A lone alanine sat among long, charged side chains at the binding site of the target, an HTH hxlR-type domain-containing protein from Bacteroidota. The binder was a nanobody, numbered here sequentially along its chain. All structures were predicted, and every binding outcome was computed from them, not measured.

Target sequence: MKTTISCPLHYTMSLIGTKWKPLVLFHLLDGPLRSGVLQKKVPEISNKMFTQTVRELEKDGLVARKVYPVVPPKVEYKLTSRGLSLKDILKGLDQWGENDLKQ

Starting nanobody: DVQLVESGGGLVQAGGSLRVSCAASGRTSSINSMGWFRQAPGKEREFVAAIRWSDGSTYYADSVKGRFTISRDSAKNTVYLQMNSLKPEDTAVYYCAATEWRATNAYREEELYDYWGQGTQVTVSS

A model of the two together, with the target as the first chain:
């Protein structure tokens, strides 16, 4: 997609540039998580916003979703290869925040 | 616990056609997509084609578009790969794969697939 190419960072932010998307992606770096567990790792996120966030990440090919046919239904998310390619970026943001908070 | 069994491989002349099939058994109701990968001697395994089980949407590697067709028989939990206009470079072991993960534009990725068949040899002679 090359519709806005004055700055590649603009493209990146079009995919992950909301408050919630980097947080959800970050917590999936270590493997698949149950929907409820993933949501709890992002405190303050509403059920509606969590659902919208994972739906958009799936639409953009960054996460995959799995539904287990058990009672009650079990849903898991994981990063796709595209989502995992953001690993160093996400860890860098976390490290920058850790360093800045020490000040 | 999904099992995949390929069949239909063999020797065929260049320009010919061959159909391989893959039967799924076990907990097949959880499958979201099935596909085919292939591995030629000395090369990495590569994506060939996939079909989403819910709506029949299909995806193809550029190298096989227009020559190969993936289809399914939902009554038999079986997918097929019809390979037409075969070339010697299509020679490979063809692996069936299945995933319970729903994803957008990720069906080309080996890492999406949890279940794999043992493979069937396709040899295209010149």
């Amino acid at each position: 997609m090359k519709t806005t190419i004055s700055c590649p960072l603009h493209y990146t932010m079009s995919l992950i540039g909301t408050k919630w998307k980097p947080l959800v992606l970050f917590h999936l770096l270590d493997g698949p998580l149950r929907s409820g567990v993933l949501q709890k790792k992002v405190p303050e996120i509403s059920n509606k916003m969590f659902t919208q966030t994972v739906r958009e990440l799936e639409k953009d090919g960054l996460v995959a979703r799995k539904v287990y046919p058990v009672v009650p239904p079990k849903v898991e998310y994981k990063l796709t290869s595209r989502g995992l390619s953001l690993k160093d970026i996400l860890k860098g943001l976390d490290q920058w925040g850790e360093n800045d908070l020490k000040q | 616990d999904v099992q995949l069994v390929e069949s239909g491989g063999g020797l065929v002349q260049a320009g010919g056609s061959l159909r391989v099939s893959c039967a799924a058994s076990g907990r097949t109701s959880s499958i979201n997509s099935m596909g085919w990968f292939r591995q030629a001697p000395g090369k990495e395994r590569e994506f060939v084609a996939a079909i989403r089980w819910s709506d029949g949407s299909t995806y193809y590697a550029d190298s096989v578009k227009g020559r190969f067709t993936i289809s399914r028989d939902s009554a038999k939990n079986t997918v097929y790969l019809q390979m037409n206009s075969l070339k010697p470079e299509d020679t490979a072991v063809y692996y069936c794969a299945a995933t319970e993960w729903r994803a957008t534009n990720a069906y080309r990725e080996e890492e999406l697939y949890d279940y794999w068949g043992q493979g069937t040899q396709v040899t295209v002679s010149s």

That alanine, the target's Ala64, lay against Trp101 and Ala103 of the nanobody's CDR3 loop, while CDR1 reached the target's Pro69.

## Step 1: E100Y and A103F

With E100Y and A103F, computed binding went down sharply, and no reliable complex emerged. Glu100 had formed a salt bridge with the target's Lys66, and Ala103 had rested on its Ala64. Either the lost charge or the added bulk could have been responsible.

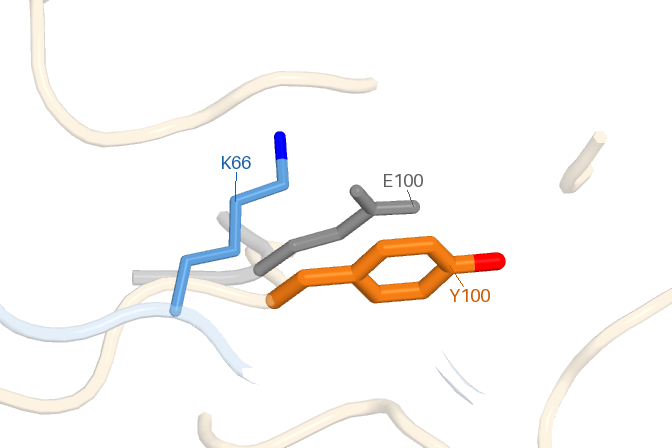
E100Y beside the target's Lys66, with the old side chain gray, the new one orange and the target blue. These views use one predicted model apiece and draw its polar contacts as dashes; some don't hold up in repeat predictions, and the text doesn't count them.

## Step 2: L112I

L112I was predicted to be helpful and was kept. Both side chains only grazed the target's Ala64 and Lys78, so local contacts did not explain the gain. Elsewhere, binder Asp114 gained a salt bridge to target Lys66, and binder Arg27 replaced Ser30 against target Pro69.

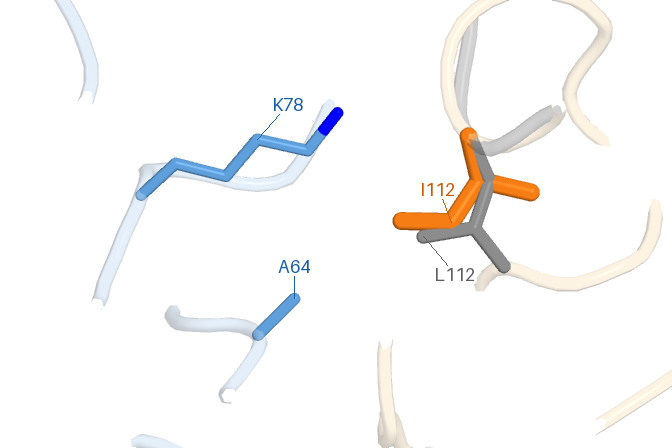
L112I beside the target's Ala64 and Lys78.

## Step 3: A103S, E109D and Y113A

Together, A103S, E109D and Y113A sent computed binding up greatly, and all were carried forward. Ser103 still lay against target Ala64 and added hydrogen bonds to the backbone of Glu58 and Val63, a job suited to a small hydroxyl. Asp109 hydrogen-bonded to target Ser81, which Glu109 had only packed against in the preceding design. Position 113 had no lasting contact either way.

Binder Thr104 now bonded to the backbone of target Lys59 as well as Glu58, while binder Arg102 lost its salt bridge to Glu58. This step alone could not divide the credit.

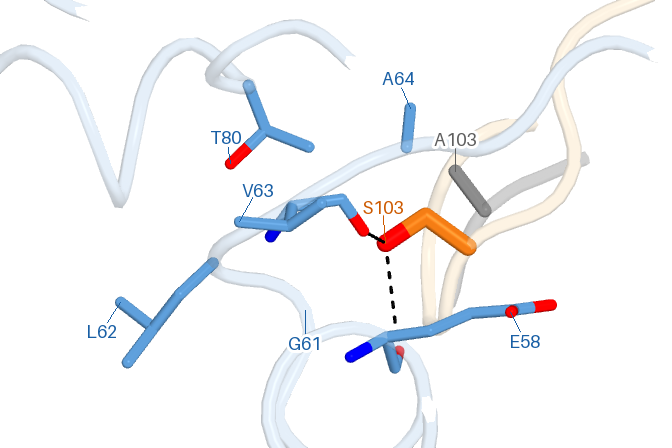
A103S among the target's Glu58, Val63 and Ala64.

## Step 4: S29F and I112L

S29F and I112L moved computed binding up, giving a new best design so far. Phe29 settled against target Pro69, whereas serine had made no steady contact. The restored Leu112 touched the target's Ala64, Lys78 and Thr80, as isoleucine by then did. Aromatic rings pack well on proline, a plausible source of the gain, though S29F was not tested alone.

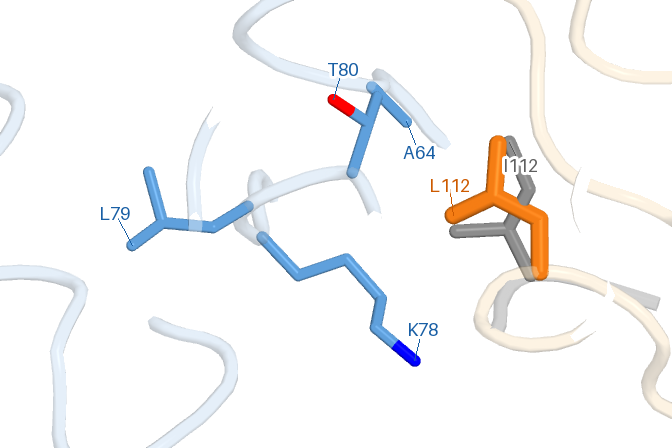
I112L against the target's Ala64, Lys78 and Thr80.

## Step 5: S103Y and L112N

The pair S103Y and L112N was predicted to be very harmful and was dropped. The nanobody could not be placed with confidence. Tyrosine may have been too large for serine's spot against the target backbone, while polar asparagine replaced a leucine that had packed on target Ala64, Lys78 and Thr80.

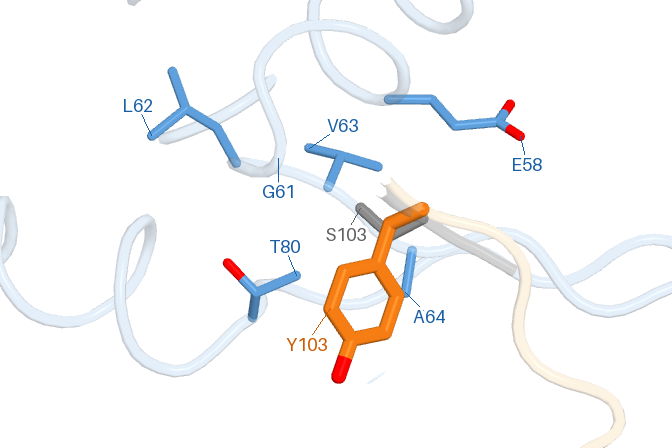
S103Y near the target's Glu58, Val63 and Ala64.

## Step 6: S103D

S103D alone drove computed binding far down, leaving no dependable pose. Serine's hydroxyl could donate a hydrogen bond to the target backbone at Glu58 or Val63. A charged aspartate could not, and probably sat poorly near those carbonyl oxygens.

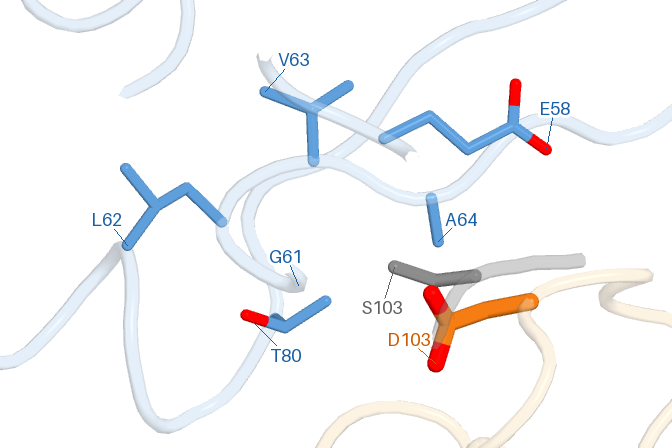
S103D near the target's Glu58, Val63 and Ala64.

## Step 7: E100W, S103K and T104R

Combining E100W, S103K and T104R was predicted to be severely harmful, and no trustworthy complex resulted. The replaced residues had supplied a salt bridge to target Lys66 and hydrogen bonds to the backbone of Glu58, Lys59 and Val63. Every replacement was larger, and none could be blamed individually.

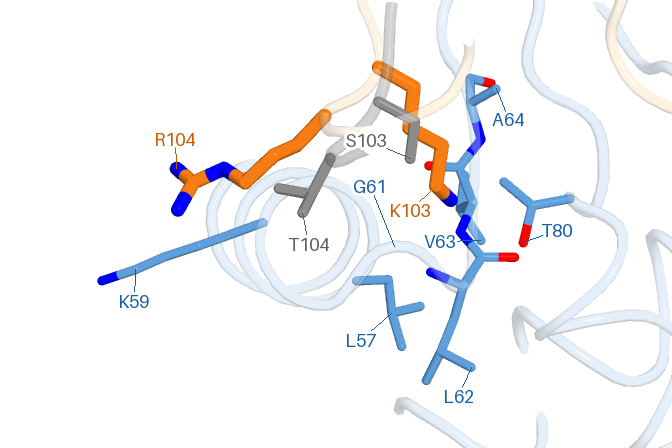
S103K and T104R laid onto the earlier design's pose, near the target's Lys59, Val63 and Ala64.

## Step 8: T104R and L112T

After T104R and L112T, computed binding went down steeply. Arg104 kept the backbone-to-backbone bond with target Glu58 but lost the bond to Lys59, which presumably needed threonine's hydroxyl. The shorter Thr112 still touched target Thr80 but no longer Ala64 or Lys78. Either loss could have mattered.

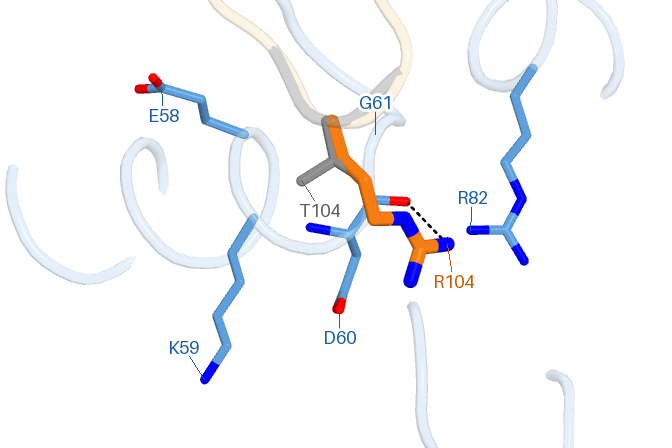
T104R beside the target's Glu58, Lys59 and Arg82.

## Step 9: D109E

The swap D109E was predicted to be strongly harmful. Glu109 preserved the hydrogen bonds to target Ser81 and even touched Thr80. However, binder Glu111 lost its salt bridge to target Lys78 and its packing on Lys78 and Ser81. The extra methylene may have shifted this stretch of loop, so Asp109 stayed.

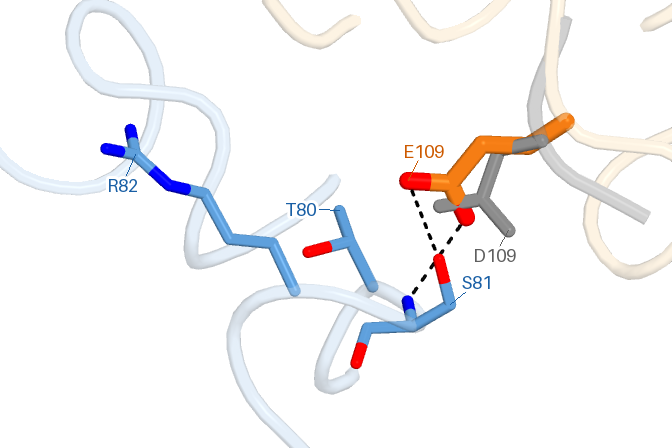
D109E beside the target's Thr80, Ser81 and Arg82.

## Step 10: S103Y

With S103Y by itself, computed binding went far down and the pose became uncertain. Tyrosine thus did not need L112N to do damage. Its ring probably could not fit where serine had tucked against the target's Glu58, Val63 and Ala64.

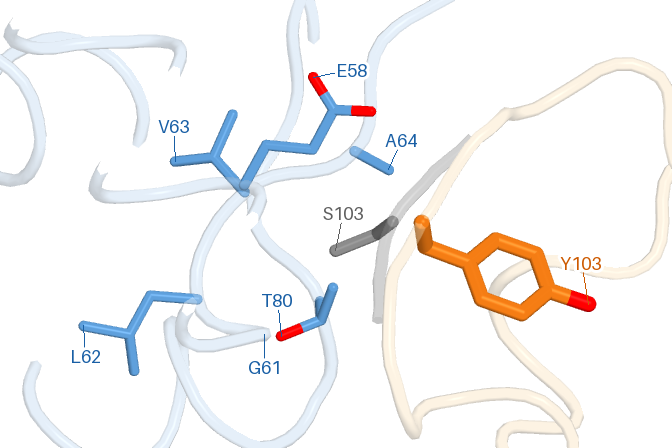
S103Y among the target's Glu58, Gly61, Val63 and Ala64.

## Step 11: R102E and D109E

R102E with D109E was predicted to be very harmful. Glu102 kept the backbone bond to target Arg65, trading a like-charge encounter with that residue for one with Glu58. Binder Glu111 lost the same contacts as in step 9, so D109E could have accounted for the drop.

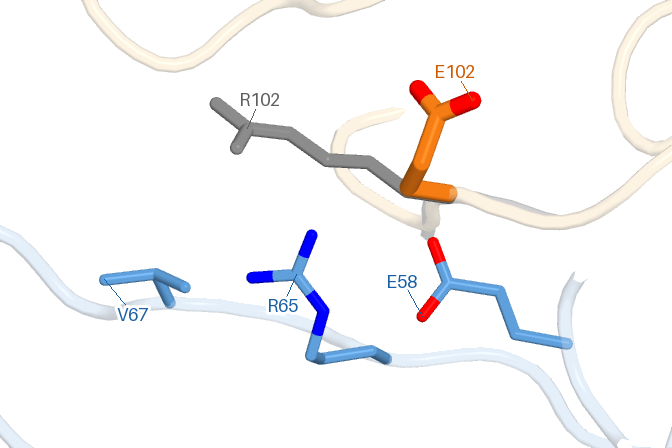
R102E near the target's Glu58, Arg65 and Val67.

## Step 12: W101Q

W101Q took computed binding down drastically, with no credible docking. Tryptophan had spread across the target's strands, from Ala64 to Lys66 and from Glu76 to Lys78. Glutamine, smaller and polar, likely could not replace that broad, flat surface.

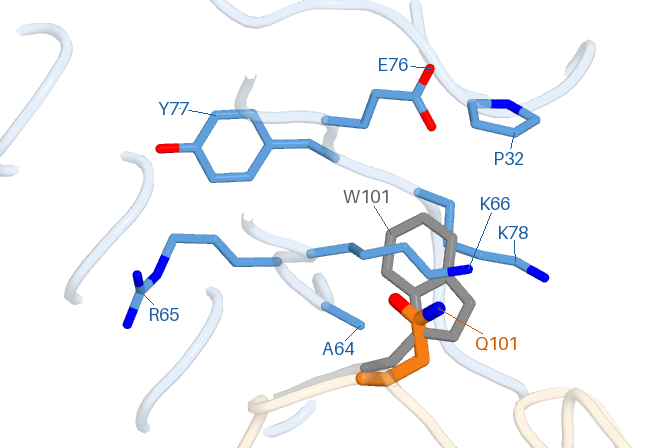
W101Q laid onto the earlier design's pose, over the target's Ala64, Lys66, Glu76 and Lys78.

## Step 13: S30D

S30D was predicted to be harmless, roughly matching the best design so far, and was not adopted. Asp30 packed on target Pro69, which serine had only brushed, but a charged group probably gained little from that nonpolar ring.

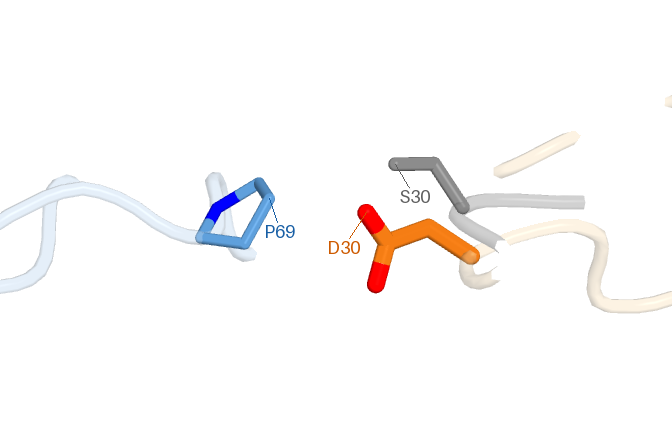
S30D beside the target's Pro69.

## Step 14: R102E

R102E alone left computed binding about level, and arginine was retained. The backbone bond to target Arg65 survived, and each side chain had a like-charged target neighbor: Arg65 for arginine, Glu58 for glutamate. This supported D109E as the source of harm in step 11.

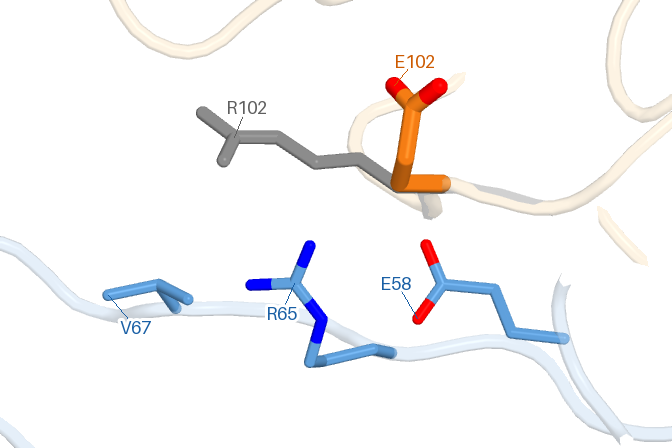
R102E beside the target's Glu58 and Arg65.

## Step 15: F29I and W101Y

With F29I and W101Y, computed binding went down a long way. Ile29 lost hold of target Pro69, and Tyr101 covered the target's Ala64, Arg65, Lys66 and Lys78 but missed Glu76 and Tyr77. Binder Ser103 and Thor104 also lost their bonds to target Glu58. Both swaps shrank a packing surface, and their effects were not separated.

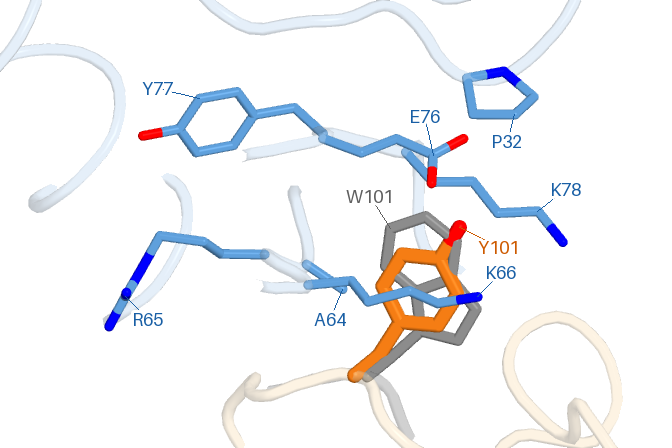
W101Y over the target's Ala64, Lys66, Glu76, Tyr77 and Lys78.

## Step 16: S30H, S103K and D109Y

The combination of S30H, S103K and D109Y was predicted to be highly harmful, giving no reliable pose. Ser30 had hardly engaged the target, so the likelier causes were a long lysine in Ser103's place and a bulky tyrosine where Asp109 had bonded to target Ser81.

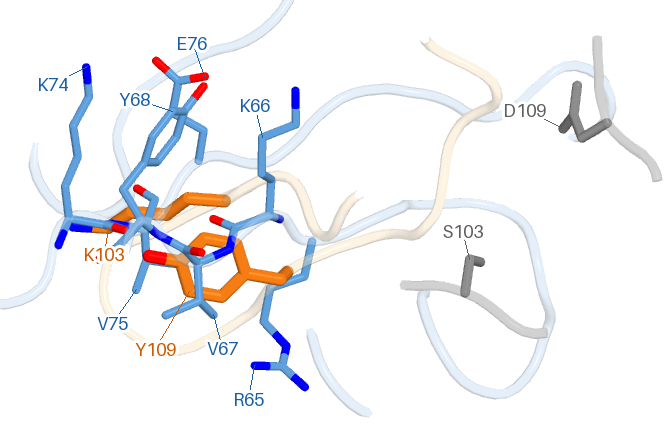
S103K and D109Y laid onto the earlier design's pose, with the target's Arg65, Lys66, Tyr68 and Glu76.

## What the predictions favored

The best design overall came from step 4, with computed binding far above the start. It carried S29F, A103S, E109D and Y113A, with position 112 back at leucine.

Final nanobody: DVQLVESGGGLVQAGGSLRVSCAASGRTFSINSMGWFRQAPGKEREFVAAIRWSDGSTYYADSVKGRFTISRDSAKNTVYLQMNSLKPEDTAVYYCAATEWRSTNAYRDEELADYWGQGTQVTVSS

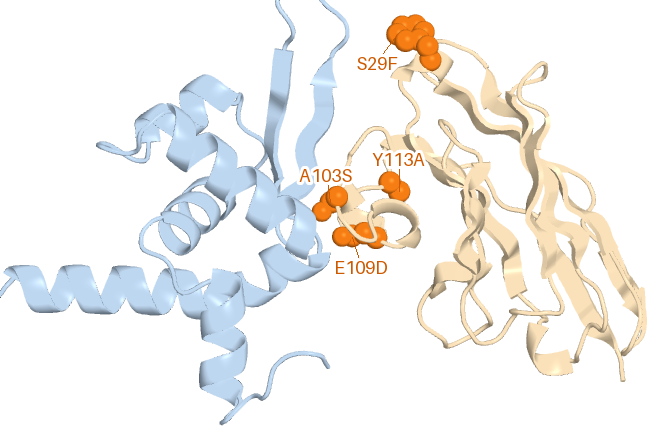
The final complex, with the target pale blue, the nanobody pale orange and the side chains changed from the start as orange spheres.

The predictions favored an interface carried by CDR3: a broad tryptophan at 101 across the target's strands, a small serine at 103 against its backbone, and a short aspartate at 109 by its Ser81. Less direct evidence supported Thr104 for backbone hydrogen bonds, leucine or isoleucine at 112, and CDR1's Phe29 on target Pro69. The binder's acidic Glu100 and Asp114 paired with target Lys66, and its Glu111 with target Lys78. Binder positions 30 and 102 tolerated an acidic swap.

The predictions argued most clearly against bulk or charge at 103, glutamine at 101 and even one extra methylene at 109. Aromatics at 100, tyrosine at 101, arginine at 104 and polar residues at 112 also appeared in designs with much lower computed binding, though only alongside other swaps.